# Mutating a minibinder against a VapC family toxin

The target is a type II toxin-antitoxin system VapC family toxin from the Terrabacteria group.

Target sequence: MHALTYVLDASAVLAVLNREPGADDIAVHFPGSAISAVNYAEVAQKRLERGMDPLSLRTRLLRSQIRIESFELEDAELTAELWPATRPFGLSLGDRACLALAIRLDLPALTCERAWAQLKTKADVRVVR

Starting binder sequence: MSEEEREKAKALAEKFIEELEKESGGGTDRESVKKAFYSFLIFEGPDEEFTTLSVEGLEVMFEAVYERLRSRA

Predicted structure:
């Protein structure tokens, strides 16, 4: 029994790494979760913009037992297909990559973005805070 | 999970109990300890030791920390 629990979007990971209000409540969901390589790239970029050591990001995710999932052709096709339902809410390409992974793995997506609660897609969405 | 991993998880709980107590701010209820444990895991814990635990191993470590801190109250 090795079951993944959530797919994390960049906002949830950044909230924890930046120690935003409520970060401790989000961090408890990290073990056993996955993140798309696309969202990993977004998080890594945001940390580089702040002068953070990019090597430490991978290690922090690994010790939190987060898997970094490759972004495959199937994910890319699903990401594109999600555009009509997600564009009214302003979801980026990276946001749709998160949802695509969540759909592929049949897991809920964990996000800090309240707008995701109104999405009408196949993805199960859990908004934290 | 192997008995070796279980023993490692318990040993890590003992090794870091004082840091975890500081992280909890003296709180010993399960939720306070859980929040402190996962914050410590992300920000303070040594990379090498924690990356070798499975999710189940982390749960064993958490339970050992919780038992220890609760017993101090």
């Amino acid at each position: 029994m090795h079951a993944l629990t959530y797919v994390l979007d960049a906002s949830a990971v950044l909230a924890v790494l930046n120690r935003e209000p409520g970060a401790d409540d989000i961090a408890v969901h990290f073990p056993g979760s996955a993140i798309s390589a696309v969202n990993y790239a977004e998080v890594a970029q945001k940390r580089l913009e702040r002068g953070m050591d990019p090597l430490s990001l991978r290690t922090r995710l690994l010790r939190s037992q987060i898997r970094i999932e490759s972004f495959e052709l199937e994910d890319a096709e699903l990401t594109a297909e999600l555009w009509p339902a997600t564009r009214p809410f302003g979801l980026s390409l990276g946001d749709r990559a998160c949802l695509a992974l969540a759909i592929r793995l049949d897991l809920p997506a964990l996000t800090c973005e309240r707008a995701w609660a109104q999405l009408k897609t196949k993805a199960d969405v859990r908004v934290v805070r | 999970m192997s008995e070796e991993e279980r023993e490692k998880a318990k040993a890590l709980a003992e090794k870091f109990i004082e840091e975890l107590e500081k992280e909890s701010g003296g709180g010993t209820d399960r939720e306070s300890v859980k929040k402190a444990f996962y914050s410590f895991l992300i920000f303070e814990g040594p990379d090498e030791e924690f990356t070798t635990l499975s999710v189940e191993g982390l749960e064993v470590m958490f339970e050992a920390v919780y038992e220890r801190l609760r017993s101090r109250a």

All structures and binding outcomes here are computed predictions, untested by experiment.

## Design 1: p.Leu58Lys

Does the p.Leu58Lys variant lose affinity for the target?

Result: Yes, predicted affinity falls. The mutation puts a charge in binder helix 3, but neither version docks reliably, so contacts cannot explain the loss. The starting sequence remains the parent, the design on which further mutations are made.

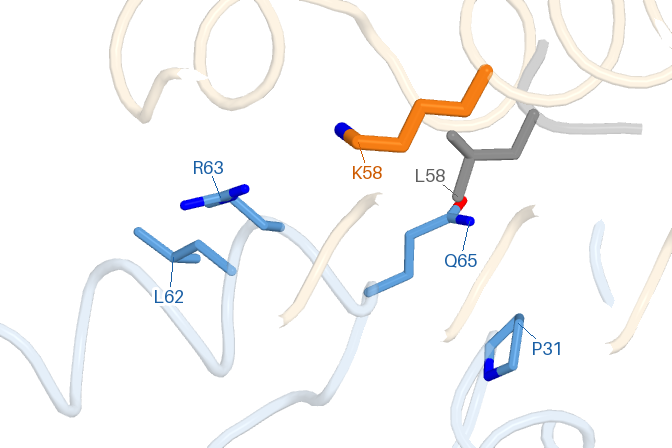
Binder p.Leu58Lys (old side chain gray, new orange) with target Pro31, Leu62, Arg63 and Gln65 (blue). Only one of the repeated predictions is pictured each time, with dashes for its possible hydrogen bonds; only those that persist from model to model count as bonds in the text.

## Design 2: p.Glu44Asp + p.Gly45Ala

How does p.Glu44Asp + p.Gly45Ala affect complex formation?

Result: Complex formation is predicted to be favoured, and this becomes the parent. A defined pose emerges: binder Asp44, ending helix 2, grazes target Arg19 and Arg63, while loop residue Ala45 makes a backbone hydrogen bond to target Arg63. Replacing glycine may steady the loop, though neither mutation is tested alone.

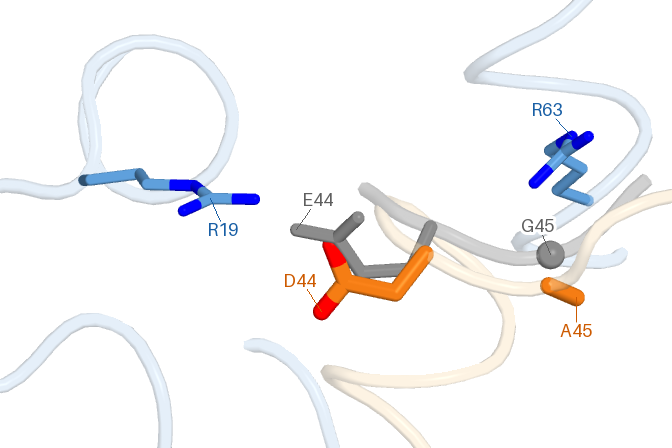
Binder p.Glu44Asp + p.Gly45Ala with target Arg19 and Arg63.

## Design 3: p.Leu41Ser + p.Leu58Phe

Is p.Leu41Ser + p.Leu58Phe worth pursuing for binding?

Result: No, it is predicted to bind far worse. In the parent, Leu41 in helix 2 makes a backbone hydrogen bond to target Arg63, and Leu58 rests against target Pro31 and Gln65. The variant has no reliable pose, and either mutation could be responsible.

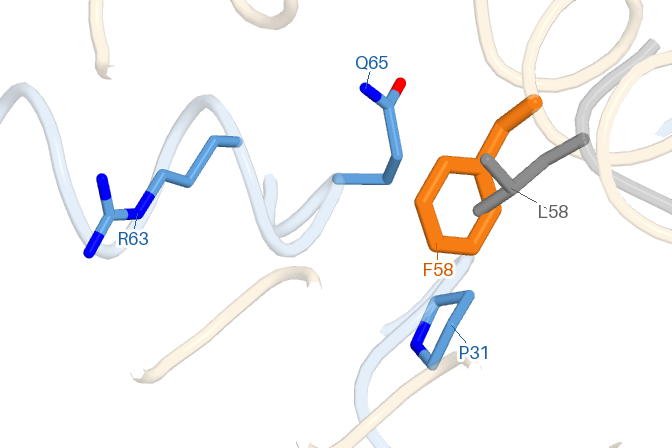
Binder p.Leu58Phe with target Pro31, Arg63 and Gln65.

## Design 4: p.Leu41Arg + p.Ile42Met + p.Glu48Asp + p.Leu53Ile

With these four mutations, does the binder hold onto the target any differently?

Result: Yes, its predicted hold is far weaker. The parent's Leu41, Ile42 and Leu53 make backbone hydrogen bonds to target Arg63, Arg60 and Gln65 respectively, and its Glu48 forms a salt bridge with Arg63. The variant cannot be placed with confidence. Repulsion between binder Arg41 and the target's arginines is one possible cause.

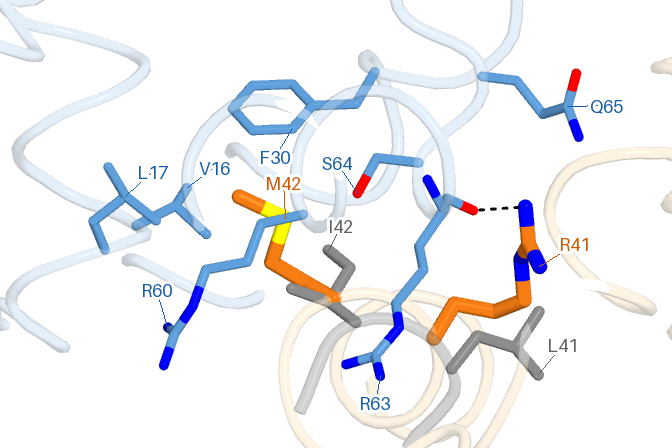
Binder p.Leu41Arg + p.Ile42Met with target residues including Val16, Phe30, Arg60 and Arg63.

## Design 5: p.Lys35Glu + p.Leu41Met

Is p.Lys35Glu + p.Leu41Met neutral for binding?

Result: No, it is predicted to be highly detrimental. Binder Lys35, in helix 2, lies against target Asp24 and forms a salt bridge with Asp25. Glutamate would plausibly repel both, although the change at binder position 41 may also contribute to the loss of a defined pose.

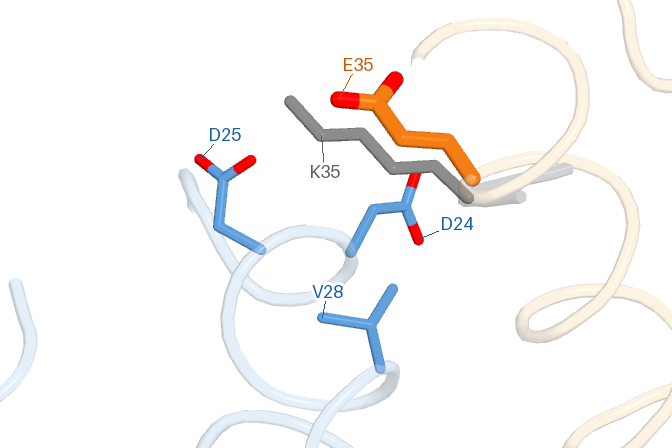
Binder p.Lys35Glu, laid onto the parent's pose, with target Asp24, Asp25 and Val28.

## Design 6: p.Tyr38Ala

Does p.Tyr38Ala tend to improve or spoil binding?

Result: It improves predicted binding and is carried forward. Tyr38, in binder helix 2, leans on target Val28 and Pro31, whereas alanine meets Ala27 and Val28. The small side chain may let the helix sit more comfortably against this surface.

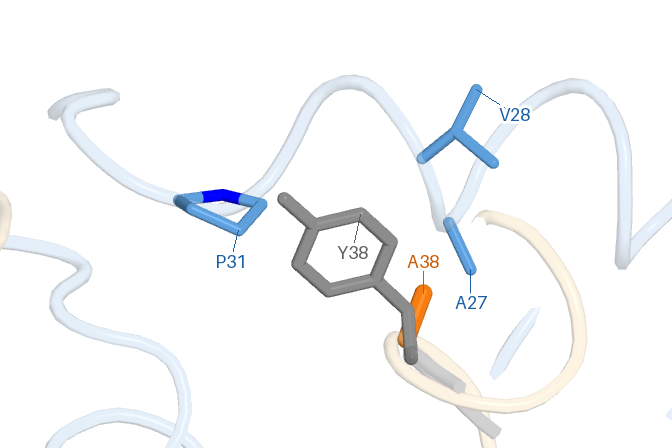
Binder p.Tyr38Ala with target Ala27, Val28 and Pro31.

## Design 7: p.Ile42Met + p.Phe43Thr

Does the p.Ile42Met + p.Phe43Thr variant lose affinity?

Result: Yes, predicted affinity drops, so the parent stays. Binder Ile42 touches target Val16 and Phe30, and methionine extends this packing to Leu17, Arg60, Leu61 and Ser64. Binder Thr43 keeps contact with target Arg19 and adds a backbone hydrogen bond to Arg60.

However, binder position 42 loses its backbone bond to target Arg63, and binder Ala38, Leu41 and Thr51 each lose some packing. These mixed changes do not clearly explain the outcome.

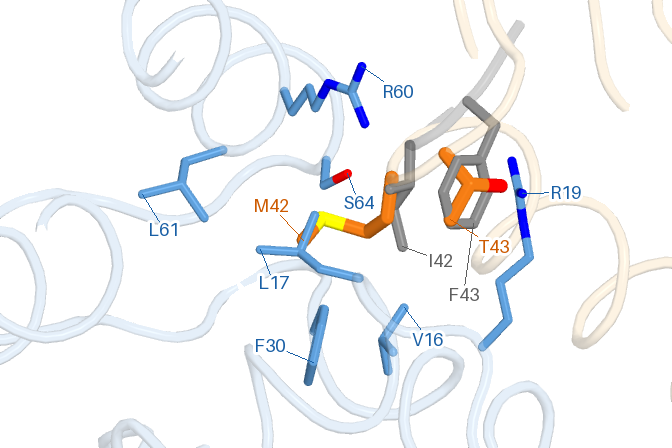
Binder p.Ile42Met + p.Phe43Thr with target residues including Val16, Arg19, Phe30 and Arg60.

## Design 8: p.Ile42Glu + p.Pro46Val + p.Val55Ala + p.Leu58Phe

What do these four mutations do to complex formation?

Result: It is predicted to be strongly disfavoured, with no dependable pose. Glutamate puts a charge where binder Ile42 meets the hydrophobic target residues Val16 and Phe30, which is probably costly. The other mutations may matter too: the parent's Pro46 brushes target Arg63, and its Val55 and Leu58 contact target Gln65.

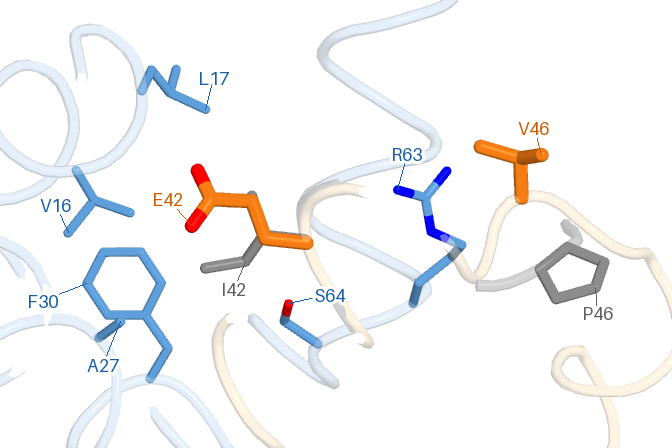
Binder p.Ile42Glu + p.Pro46Val, laid onto the parent's pose, with target residues including Val16, Phe30 and Arg63.

## Design 9: p.Leu41Lys + p.Ile42Leu

Is p.Leu41Lys + p.Ile42Leu worth pursuing?

Result: No, modelled binding is far worse and docking becomes uncertain. The parent's Leu41 rests on target Ser64 and bonds through the backbone to Arg63. Lysine may be unwelcome beside that arginine, or binder Leu42 may fit target Val16 and Phe30 less well than isoleucine.

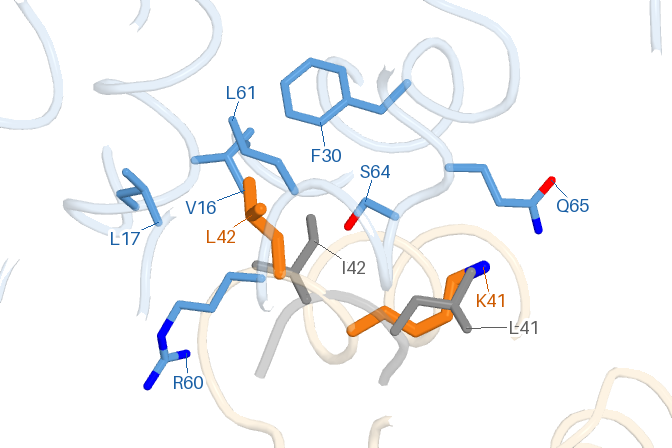
Binder p.Leu41Lys + p.Ile42Leu with target residues including Val16, Phe30 and Ser64.

## Design 10: p.Lys35Met + p.Leu41Val + p.Phe50Met + p.Ser54Ala

If we swap in these four mutations, does the binder's hold change?

Result: Yes, it is expected to weaken greatly, and no clear pose remains. Methionine cannot replace binder Lys35's salt bridge to target Asp25, and valine at position 41 suits a helix less well than leucine. The parent's loop residues Phe50 and Ser54 also touch target Arg63 and, lightly, Gln65, so the cause is unresolved.

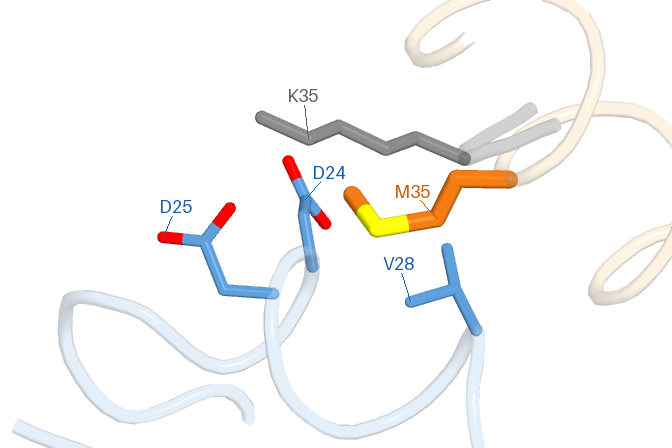
Binder p.Lys35Met, laid onto the parent's pose, with target Asp24, Asp25 and Val28.

## Design 11: p.Ser39Leu + p.Phe43Thr + p.Glu56Pro

Is this trio of mutations neutral for binding?

Result: No, it is predicted to be beneficial and gives the new parent. Binder Ser39 has no lasting contact, whereas leucine reaches target Arg19, Ala23 and Asp24. Where binder Phe43 only leans on target Arg19, threonine hydrogen bonds to it, touches Val16 and makes a backbone bond to Arg60.

Binder Glu23 and Asp44 gain salt bridges to target Arg19, while position 56 gives up contact with target His2. Fuller engagement of Arg19 may explain the gain, but no single mutation can take credit.

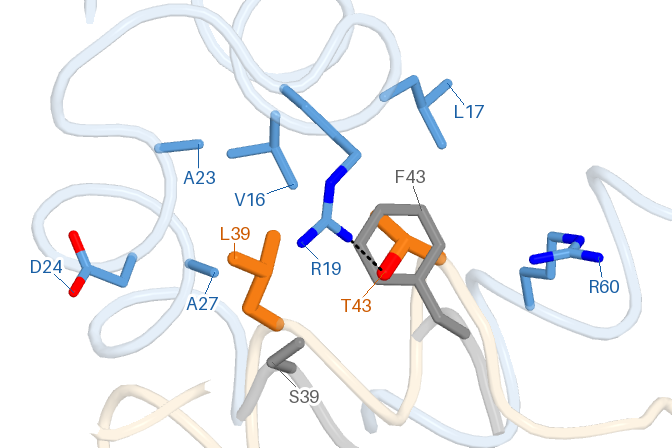
Binder p.Ser39Leu + p.Phe43Thr with target residues including Arg19, Ala23, Asp24 and Arg60.

## Design 12: p.Leu41Glu

Does p.Leu41Glu tend to improve or spoil binding?

Result: It badly spoils predicted binding, leaving no reliable pose. Binder Leu41's hydrogen bond to target Arg63 involves the backbone, so that contact does not explain the loss. Since every design replacing this leucine fares similarly, whatever the charge, its shape may help position helix 2.

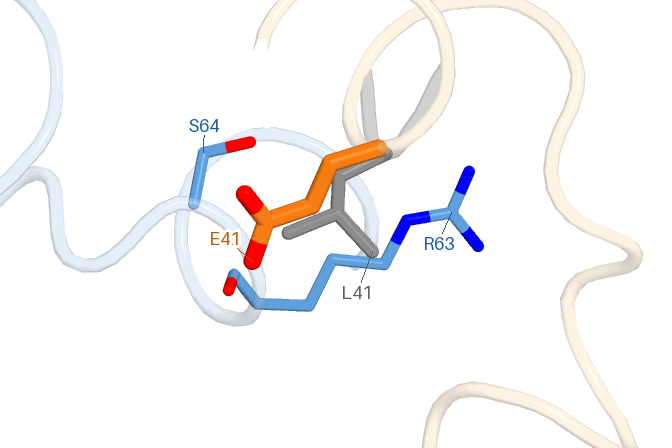
Binder p.Leu41Glu with target Arg63 and Ser64.

## Design 13: p.Gly25Ser + p.Lys35Arg + p.Ile42Phe

Does this triple variant lose affinity?

Result: Yes, predicted affinity falls sharply. Binder loop position 25 stays off the target, Arg35 preserves the salt bridge to target Asp25, and Phe42 adds packing against target Val13, Arg60 and Leu61. Binder Asp47 loses a salt bridge to target Arg60. The rigid ring may fit awkwardly, but the contacts hardly account for so large a drop.

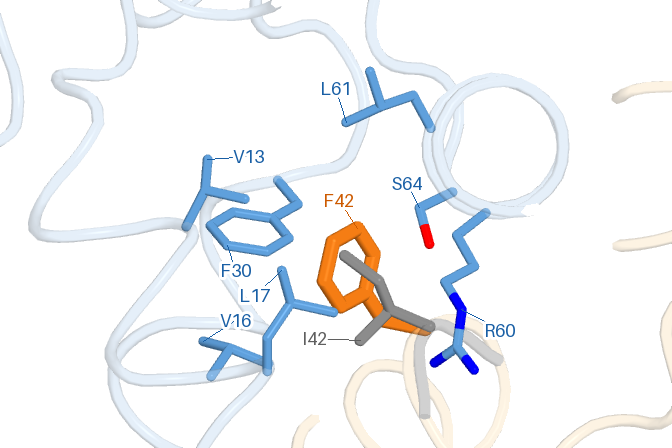
Binder p.Ile42Phe with target residues including Val13, Val16, Phe30 and Leu61.

## Design 14: p.Glu14Arg + p.Phe40Trp + p.Ile42Met + p.Phe50Leu

How do these four mutations affect complex formation?

Result: It is predicted to be favoured, and all four are kept. Binder Met42 retains isoleucine's contacts with target Val16, Leu17 and Phe30 and adds packing against Arg60, Leu61 and Ser64. Binder Arg14 makes no steady contact, and Trp40 and Leu50 only skim target Arg63, which gains contacts with binder Leu41 and Pro46.

Flexible methionine may suit this largely hydrophobic patch, but it also appears in the weaker design 7, so any benefit seems to depend on context.

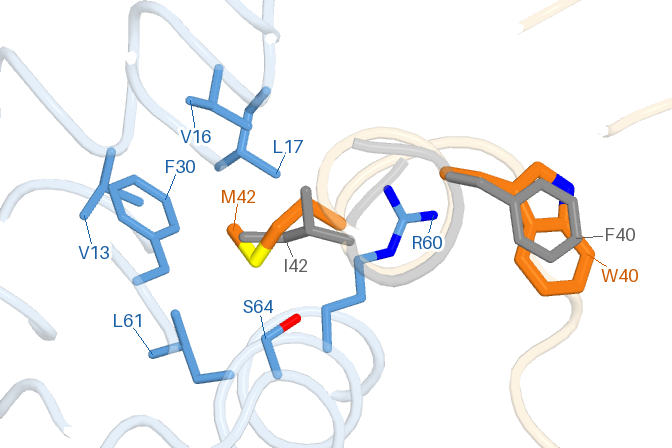
Binder p.Phe40Trp + p.Ile42Met with target residues including Val16, Leu17, Phe30 and Leu61.

## Design 15: p.Lys22Ala + p.Ala38Tyr + p.Thr51Asp + p.Ser54Thr

Is this combination worth pursuing for binding?

Result: No, it is expected to bind worse. Binder Tyr38 keeps alanine's contact with target Ala27 and again reaches Pro31. Binder positions 22 and 54 remain off the interface, and position 51 loses a faint contact with target Thr59. Design 6 makes tyrosine the likeliest cause, though it is not isolated here.

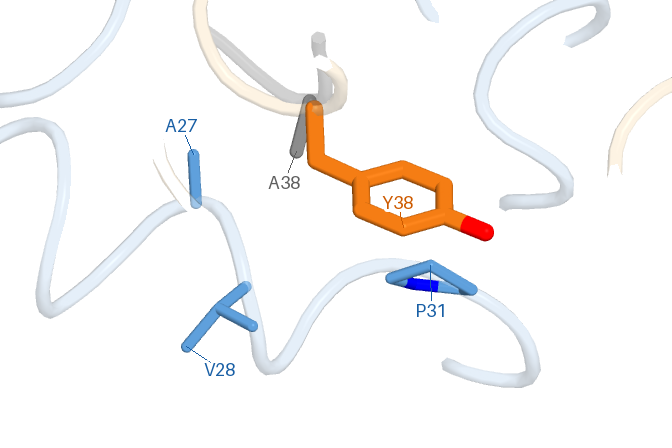
Binder p.Ala38Tyr with target Ala27, Val28 and Pro31.

## Design 16: p.Lys34Glu + p.Ala38Pro

With p.Lys34Glu + p.Ala38Pro, does the binder hold on any differently?

Result: Yes, its predicted hold weakens. Binder Glu34 only grazes target Val28, where lysine rests against it, while Pro38 extends contact from target Ala27 to Val28 and Pro31. Binder Glu23 and Leu39 lose their contacts with target Arg19. Proline may distort helix 2, and glutamate may be disfavoured near the target's acidic patch.

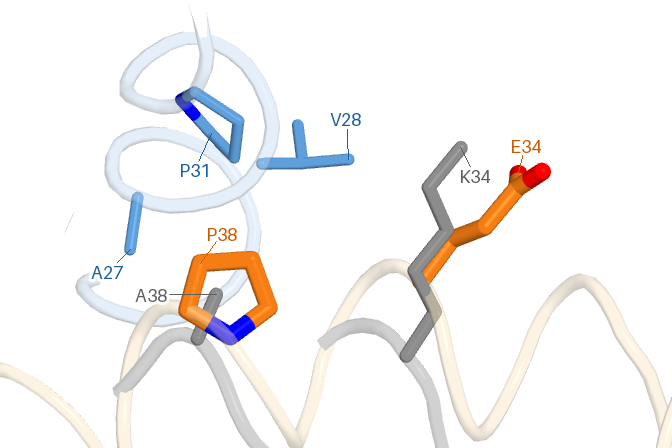
Binder p.Lys34Glu + p.Ala38Pro with target Ala27, Val28 and Pro31.

## What the target wants from a binder

Design 14 is the best overall, carrying the mutations of designs 2, 6, 11 and 14. Its interface is confidently modelled, and its predicted binding is far better than the starting binder's.

Final sequence: MSEEEREKAKALARKFIEELEKESGGGTDRESVKKAFALWLMTDAPDEELTTLSVPGLEVMFEAVYERLRSRA

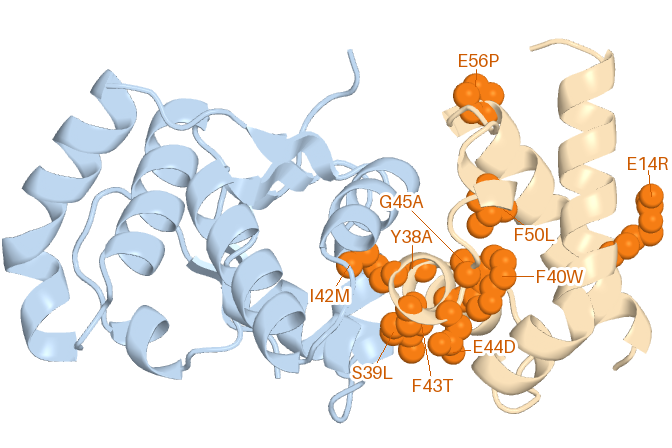
The final complex, with the target pale blue, the binder pale orange and side chains that differ from the start as orange spheres.

The predictions favour an interface built on binder helix 2. They prefer a positive Lys35 facing target Asp24 and Asp25, a small alanine at 38 against target Ala27, and leucine at 41 beside target Arg63. Position 42 suits a hydrophobic side chain, methionine in the final context, against target Val16, Leu17, Phe30 and Leu61.

They also favour engaging the target's arginines. Binder Leu39, Thr43 and the acidic Glu23 and Asp44 surround target Arg19. Backbone hydrogen bonds link binder positions 42 and 43 to target Arg60, and positions 41, 45 and 46 to target Arg63, which also pairs with binder Asp47.

The clearest things to avoid in the binder are replacing Leu41 and placing tyrosine at 38. Combined mutations also argue, less directly, against removing the positive charge at 35, proline at 38, and glutamate or phenylalanine at 42. Extra contacts alone do not ensure better predicted binding.